Mutating a nanobody against a DUF86 protein

The target is a DUF86 domain-containing protein from Actinomycetota, possibly a single domain of it.

Target sequence: MVDTDRVRRLLVMLERYRDLLAEDAPDPFRRRHLVQTAAQICIDLANHVIAADGHRTPRDYGDAFRVLAEVGVLDDGLAGRMIALAGARNLIVHLYAEVDDELLARSIRDGGLDDLGAFAARIAALAA

Starting nanobody: EVQLVESGGGLVQAGGSLRLSCVASGIKYELYISAWYRQPPGNERDWVATIVGSSTAYADSVKGRFTVSRDNAKNTLYLQMNSLEPEDTATYYCWDLDNKIWGQGTLVTVSS

In silico complex, binder last:
């Protein structure tokens, strides 16, 4: 079963990163850091839930969100958007010269913050 | 002593609305990660809605009809329930993660 103290700490940290991303116009390097860390927190939460409940072992970071959709924690739409977030995190970490900062900024503004929030709230429901 | 007390339940006809309140007292930590659950008669407790900071999520069965909110000045969690259906009949419970406590519940009955 999930470790509620660990879940709580990660959710609080994720909300802090959401708040920082929502602030007006961080420079592109700060935005990359905030997105990378927020994505990693979401991946860590997903993997913790998967391991705690004995679900299918994910093949990669994006697959963690697919597993959560398979077991009904996330709907398919949100899962797909979280998979895209894992992809963005991989680009920032491994292929940073290919990151489109303008697209990243628009993606966060145009639904990305809401996706992070919805994910956080779905995971929090599992800690009850 | 820490407690959460739900109120606002009652009998309402299908299509109606109710607003549930969950007042926290004696809490050590402000409400931050909180949720509403419901237990239909003879069934298990089901998740309804969660609020984390300013972020919310809802069970599919209530999405678009229910809204969770929080007033930190009053240490109160709310559930606004619109377009109620007989299937929404249940005892509704509030829960808070940081204070690790459940409320005692408030009964909502939706008649057809």

All structures and binding outcomes here are predictions from modeled interfaces, not measurements. Numbering is sequential along each chain, not by an antibody scheme.

The nanobody lies across helices near the target's two ends. Its CDR1 rests on target Arg8, Leu11, Val12 and Glu15, while CDR2 reaches Glu15, Arg18 and Ala121. CDR3 meets target Arg8, Ala127 and Ala128, and framework Tyr37 and Trp47 cover target Ala125. Each design is compared with the parent sequence, meaning the best so far.

1. S55T alters a CDR2 serine that hydrogen-bonds to target Glu15 and Arg18 and lies against Gly117. With this mutation, the predicted association seems to deteriorate. The model cannot place the design reliably. Threonine keeps the hydroxyl, so its added methyl may crowd the target or strain the loop.

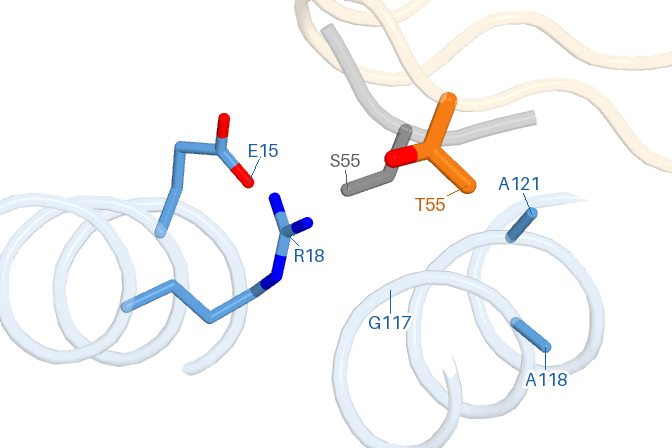
S55T near target Glu15, Arg18 and Gly117, with the old side chain gray, the new one orange and target residues blue. Throughout, dashed lines are the polar contacts of just the one model drawn; only those that persist from model to model count as bonds in the text.

2. Y29H/Y32F changes CDR1, where Tyr29 has no lasting contact and Tyr32 rests on target Val12 and Glu15. Given these mutations, the model expects improved binding, and both enter the parent sequence. His29 grazes target Arg8, and Phe32 keeps the tyrosine's contacts, suggesting the hydroxyl is dispensable. Binder Val52 gains target Ala120 and binder Leu97 gains target Thr4 and Ala127, though binder Ala57 leaves target Arg122. Packing may be better overall, but neither mutation can be credited alone.

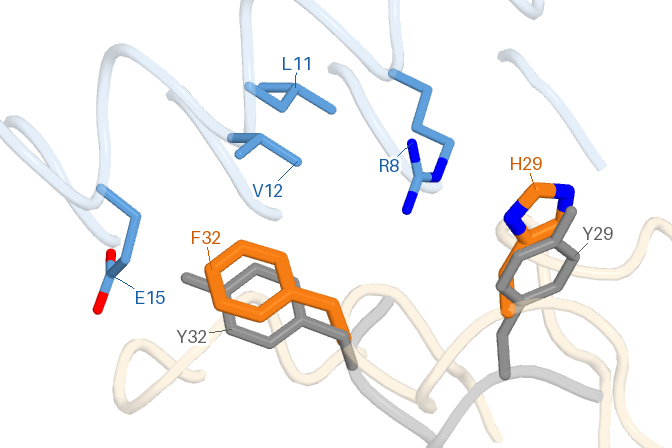
Y29H/Y32F with target Arg8, Leu11, Val12 and Glu15.

3. S54D replaces a CDR2 serine that hydrogen-bonds to target Glu15 through both backbone and side chain. This variant is predicted to bind the target worse. Only the backbone bond survives, and Asp54 puts a negative charge beside the glutamate, which probably repels it.

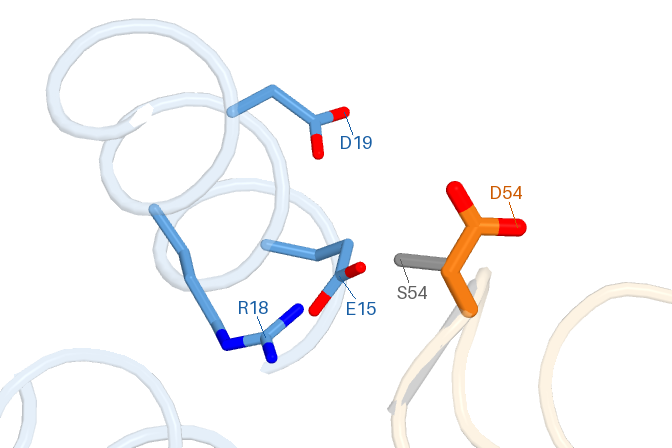
S54D with target Glu15, Arg18 and Asp19.

4. G53H/L97T changes Gly53, which grazes target Glu15, and CDR3's Leu97, which lies against target Thr4, Arg8 and Ala127. With this pair, the modeled association deteriorates sharply. No dependable pose emerges. Histidine may crowd CDR2, or threonine may give up useful hydrophobic contact, but this design cannot separate the two.

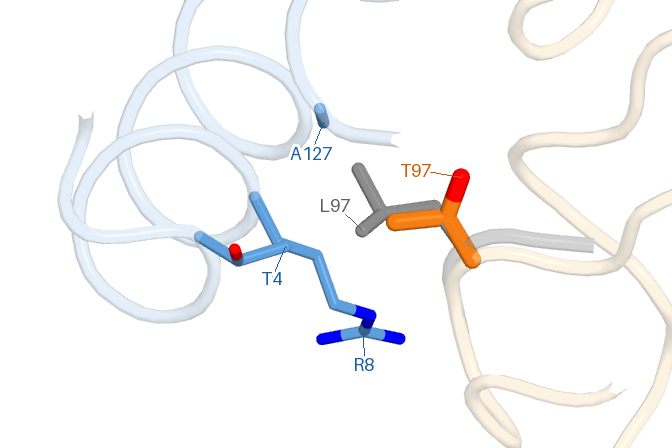
L97T with target Thr4, Arg8 and Ala127.

5. S55G removes the side chain that hydrogen-bonds to target Glu15 and Arg18 beside Gly117. Given S55G, the model expects greatly improved binding, and the mutation joins the parent sequence. Gly55 only brushes those residues and target Ala121. Binder Ala57 regains target Arg122, while binder Leu97 lets go of target Thr4. Room or backbone freedom seems to matter more here than the lost hydrogen bonds, which would also explain threonine's result.

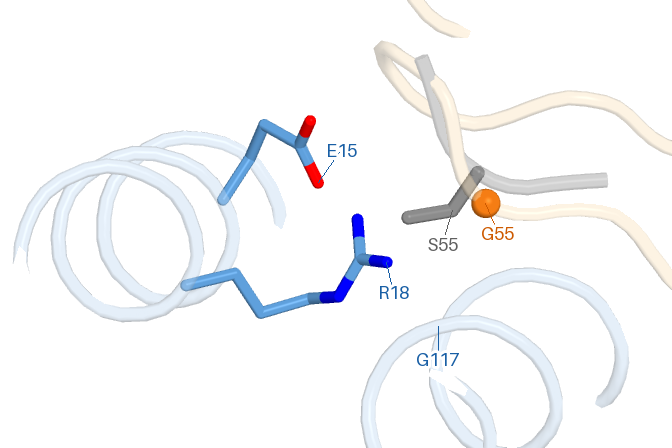
S55G with target Glu15, Arg18 and Gly117.

6. S54I replaces a serine that now hydrogen-bonds to target Arg18 as well as Glu15. This variant is predicted to bind far worse. Its placement is uncertain, but a branched hydrocarbon side chain cannot hydrogen-bond and probably suits these charged neighbors poorly.

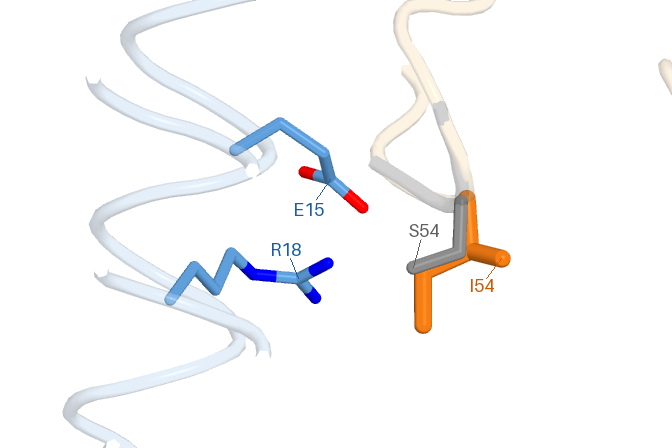
S54I with target Glu15 and Arg18.

7. T50D/A57T changes two CDR2 residues resting on target Ala121, with Ala57 also touching target Arg122. With these mutations, the predicted association deteriorates severely. The model settles on no trustworthy arrangement. Burying a charge against alanine could be costly, as could the extra bulk at position 57.

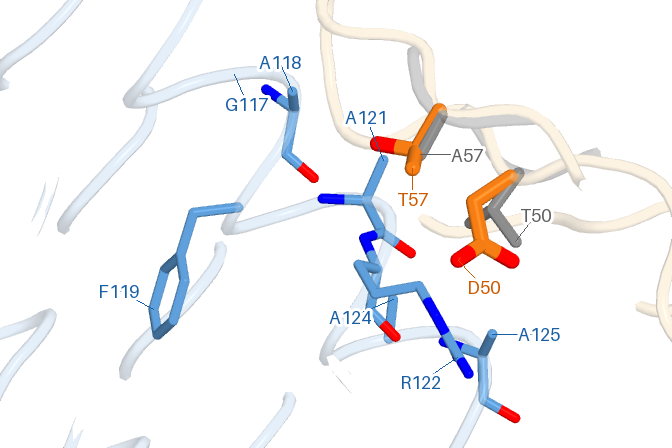
T50D/A57T laid onto the parent's pose, with target Ala121, Arg122, Ala124 and Ala125.

8. S54N swaps the serine bonded to target Glu15 and Arg18 for a neutral amide. Given S54N, the model expects greatly diminished binding. Asn54 keeps only the backbone bond to Glu15. Polarity alone is apparently not enough, and serine's short reach may be what places its hydroxyl well.

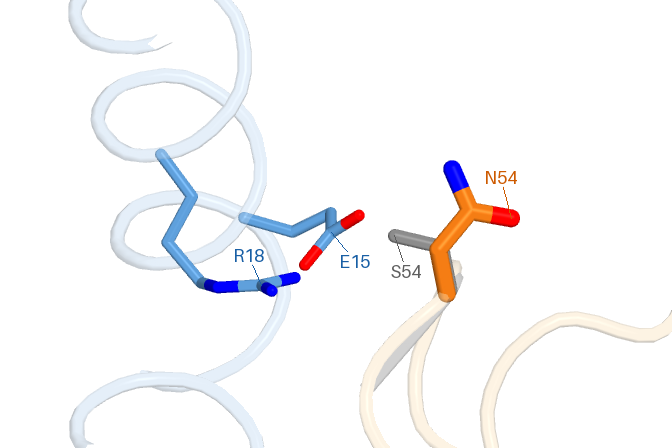
S54N with target Glu15 and Arg18.

9. G53K/T56I changes Gly53, beside target Glu15, and Thr56, which skims target Gly117, Ala118 and Ala121. This variant is predicted to bind much worse. Lys53 leans on Glu15 and forms a salt bridge with target Asp19, while Ile56 only grazes Ala121. Binder Ser54 now presses against target Arg18 but loses that hydrogen bond, binder Ile33 leaves target Arg8, and binder Lys63 loses its salt bridge to target Asp75. The new charge pair may come at the price of shifting the nanobody.

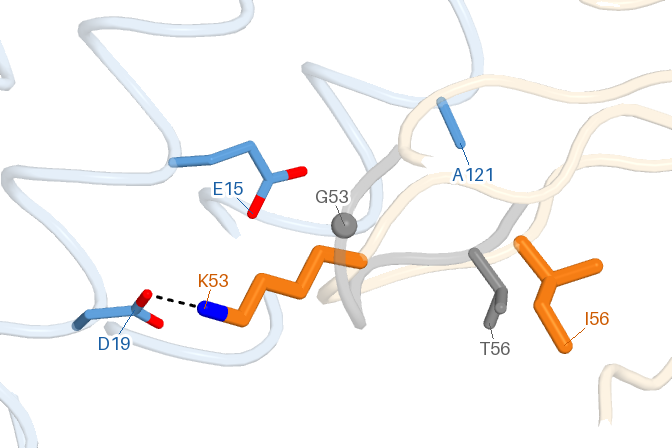
G53K/T56I with target Glu15, Asp19 and Ala121.

10. T50S trims a methyl from the threonine resting on target Ala121. With T50S, the predicted association improves, and the parent sequence takes it up. Ser50 stays against Ala121 and adds a hydrogen bond to its backbone, while binder Asp98 gains packing against target Arg8. The smaller side chain probably lets the hydroxyl approach the helix.

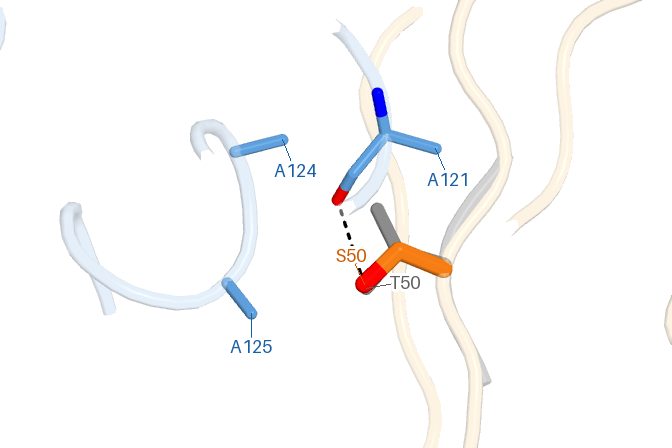
T50S with target Ala121, Ala124 and Ala125.

11. G53D adds a carboxylate where glycine just reaches target Glu15. Given G53D, the model expects strongly diminished binding. Asp53 presses on Glu15 and lies near target Asp19, both negative like itself, and binder Ser54 loses both hydrogen bonds to Glu15. Repulsion and crowding probably act together.

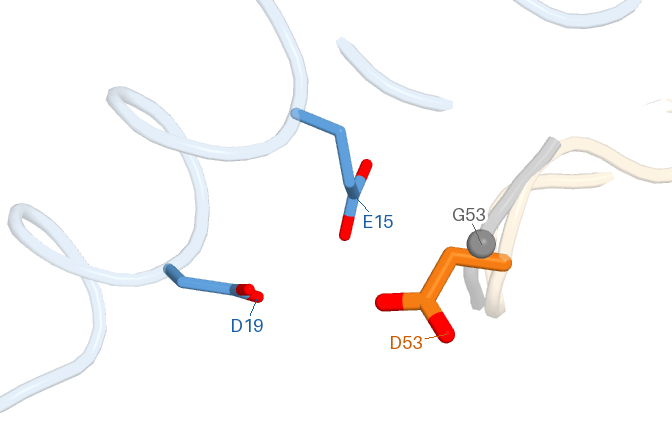
G53D with target Glu15 and Asp19.

12. G53A adds only a methyl at the same spot beside target Glu15. This variant is predicted to bind worse. Ala53 touches Glu15, and binder Ser54 again loses both bonds to it. Since no charge is added, the loop seems to need glycine's size or flexibility, consistent with the three larger substitutions.

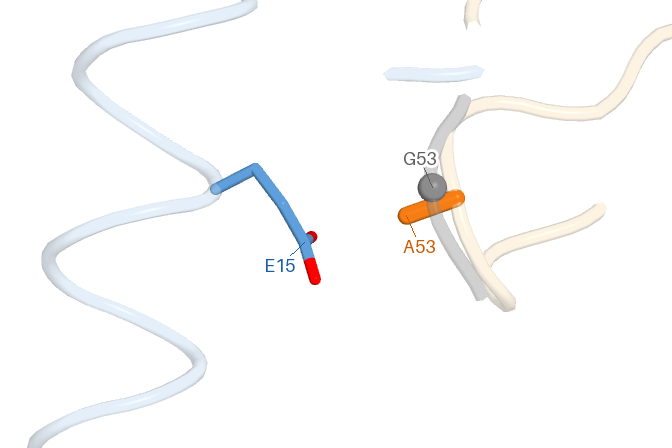
G53A with target Glu15.

13. T56V exchanges a hydroxyl for a methyl on a residue skimming target Gly117, Ala118 and Ala121. With T56V, the predicted association seems to hold, and the parent sequence stays unchanged. Val56 makes the same light contacts, so the hydroxyl probably contributes little.

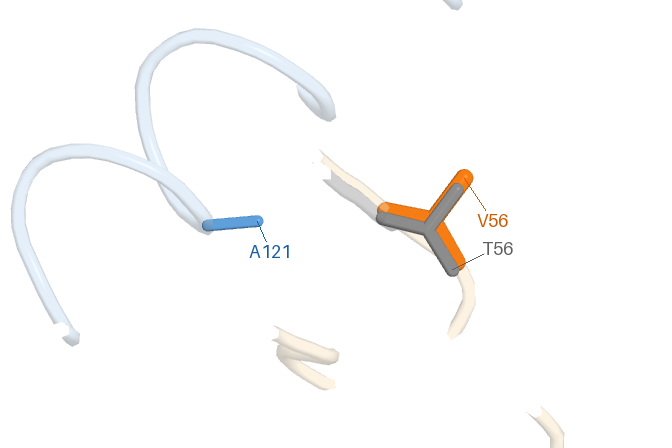
T56V with target Ala121.

14. V52I/G55K enlarges Val52, nestled against target Leu11, Ala120 and Ala121, and Gly55, which brushes target Arg18, Gly117 and Ala121. Given this pair, the model expects greatly diminished binding. It finds no convincing pose. Either mutation could overfill the interface, and lysine may also be repelled by Arg18.

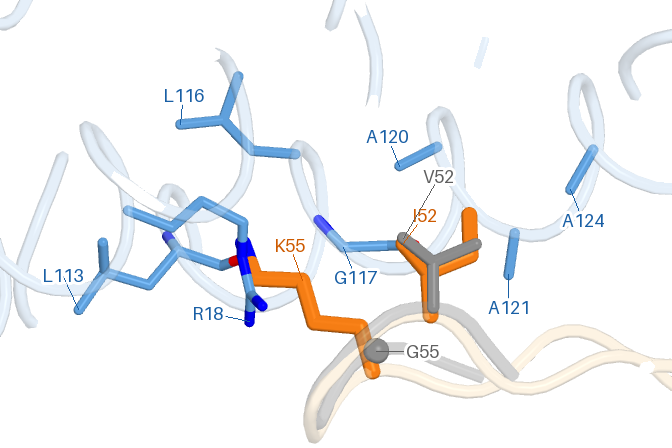
V52I/G55K laid onto the parent's pose, with target Arg18, Gly117, Ala120 and Ala121.

15. S54W puts a large aromatic ring in place of the serine bonded to target Glu15 and Arg18. This variant is predicted to bind far worse. Trp54 spreads over target Leu14, Glu15, Arg18, Leu116, Gly117 and Ala120, but the hydrogen bonds vanish. Binder Leu97 also leaves target Ala127, and binder Lys100 loses a salt bridge to target Asp5. Broader contact apparently cannot replace serine's precise fit.

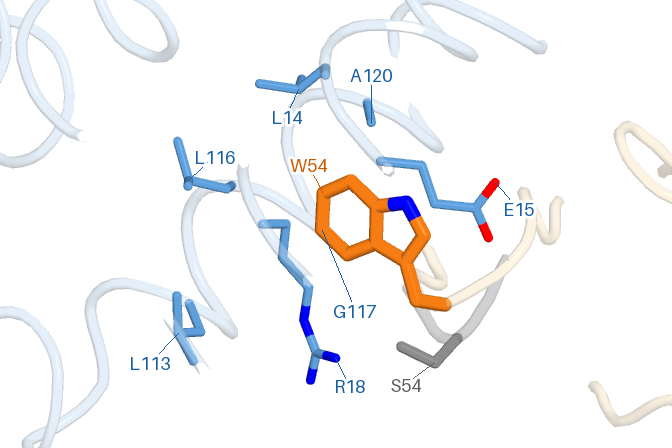
S54W with target Leu14, Glu15, Arg18, Leu116, Gly117 and Ala120.

16. V52L lengthens the side chain lying against target Leu11, Ala120 and Ala121. With V52L, the modeled association deteriorates markedly. Leu52 keeps those contacts and adds target Glu15, but binder Ile33 and Leu97 lose target Arg8 and Ala127, respectively. The extra carbon may prop the surfaces apart, which would fit the isoleucine design too.

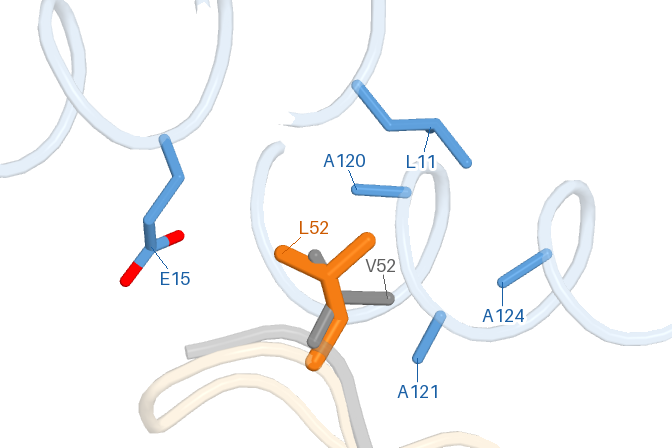
V52L with target Leu11, Glu15, Ala120 and Ala121.

The best design carries Y29H/Y32F/T50S/S55G. It has a confidently modeled interface and is predicted to bind far better than the starting nanobody.

Final nanobody: EVQLVESGGGLVQAGGSLRLSCVASGIKHELFISAWYRQPPGNERDWVASIVGSGTAYADSVKGRFTVSRDNAKNTLYLQMNSLEPEDTATYYCWDLDNKIWGQGTLVTVSS

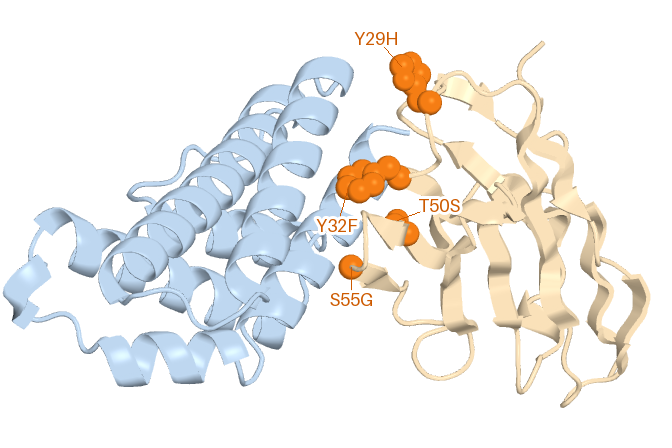
The final complex, with the target pale blue, the binder pale orange and the mutated side chains as orange spheres.

For this target, the predictions favor a compact CDR2 lying close against the helices. That means Ser50 bonding to the backbone of target Ala121, Val52 fitting against target Leu11, Ala120 and Ala121, and Ser54 bonding to target Glu15 and Arg18, flanked by glycines at 53 and 55. Binder position 56 accepts threonine or valine.

Around this loop, the favored design sets hydrophobic Phe32, Ile33 and Leu97 against the target's early helix, and aromatic Tyr37, Trp47, Trp95 and Trp102 against its alanine-rich end. Binder Asp98 and Lys100 pair with target Arg8 and Asp5. Most of these outer positions are never varied, so their ideal side chains remain open.

The predictions disfavor added bulk at binder positions 52 to 55, negative charge near target Glu15 and Asp19, and new contacts that cost Ser54 its hydrogen bonds.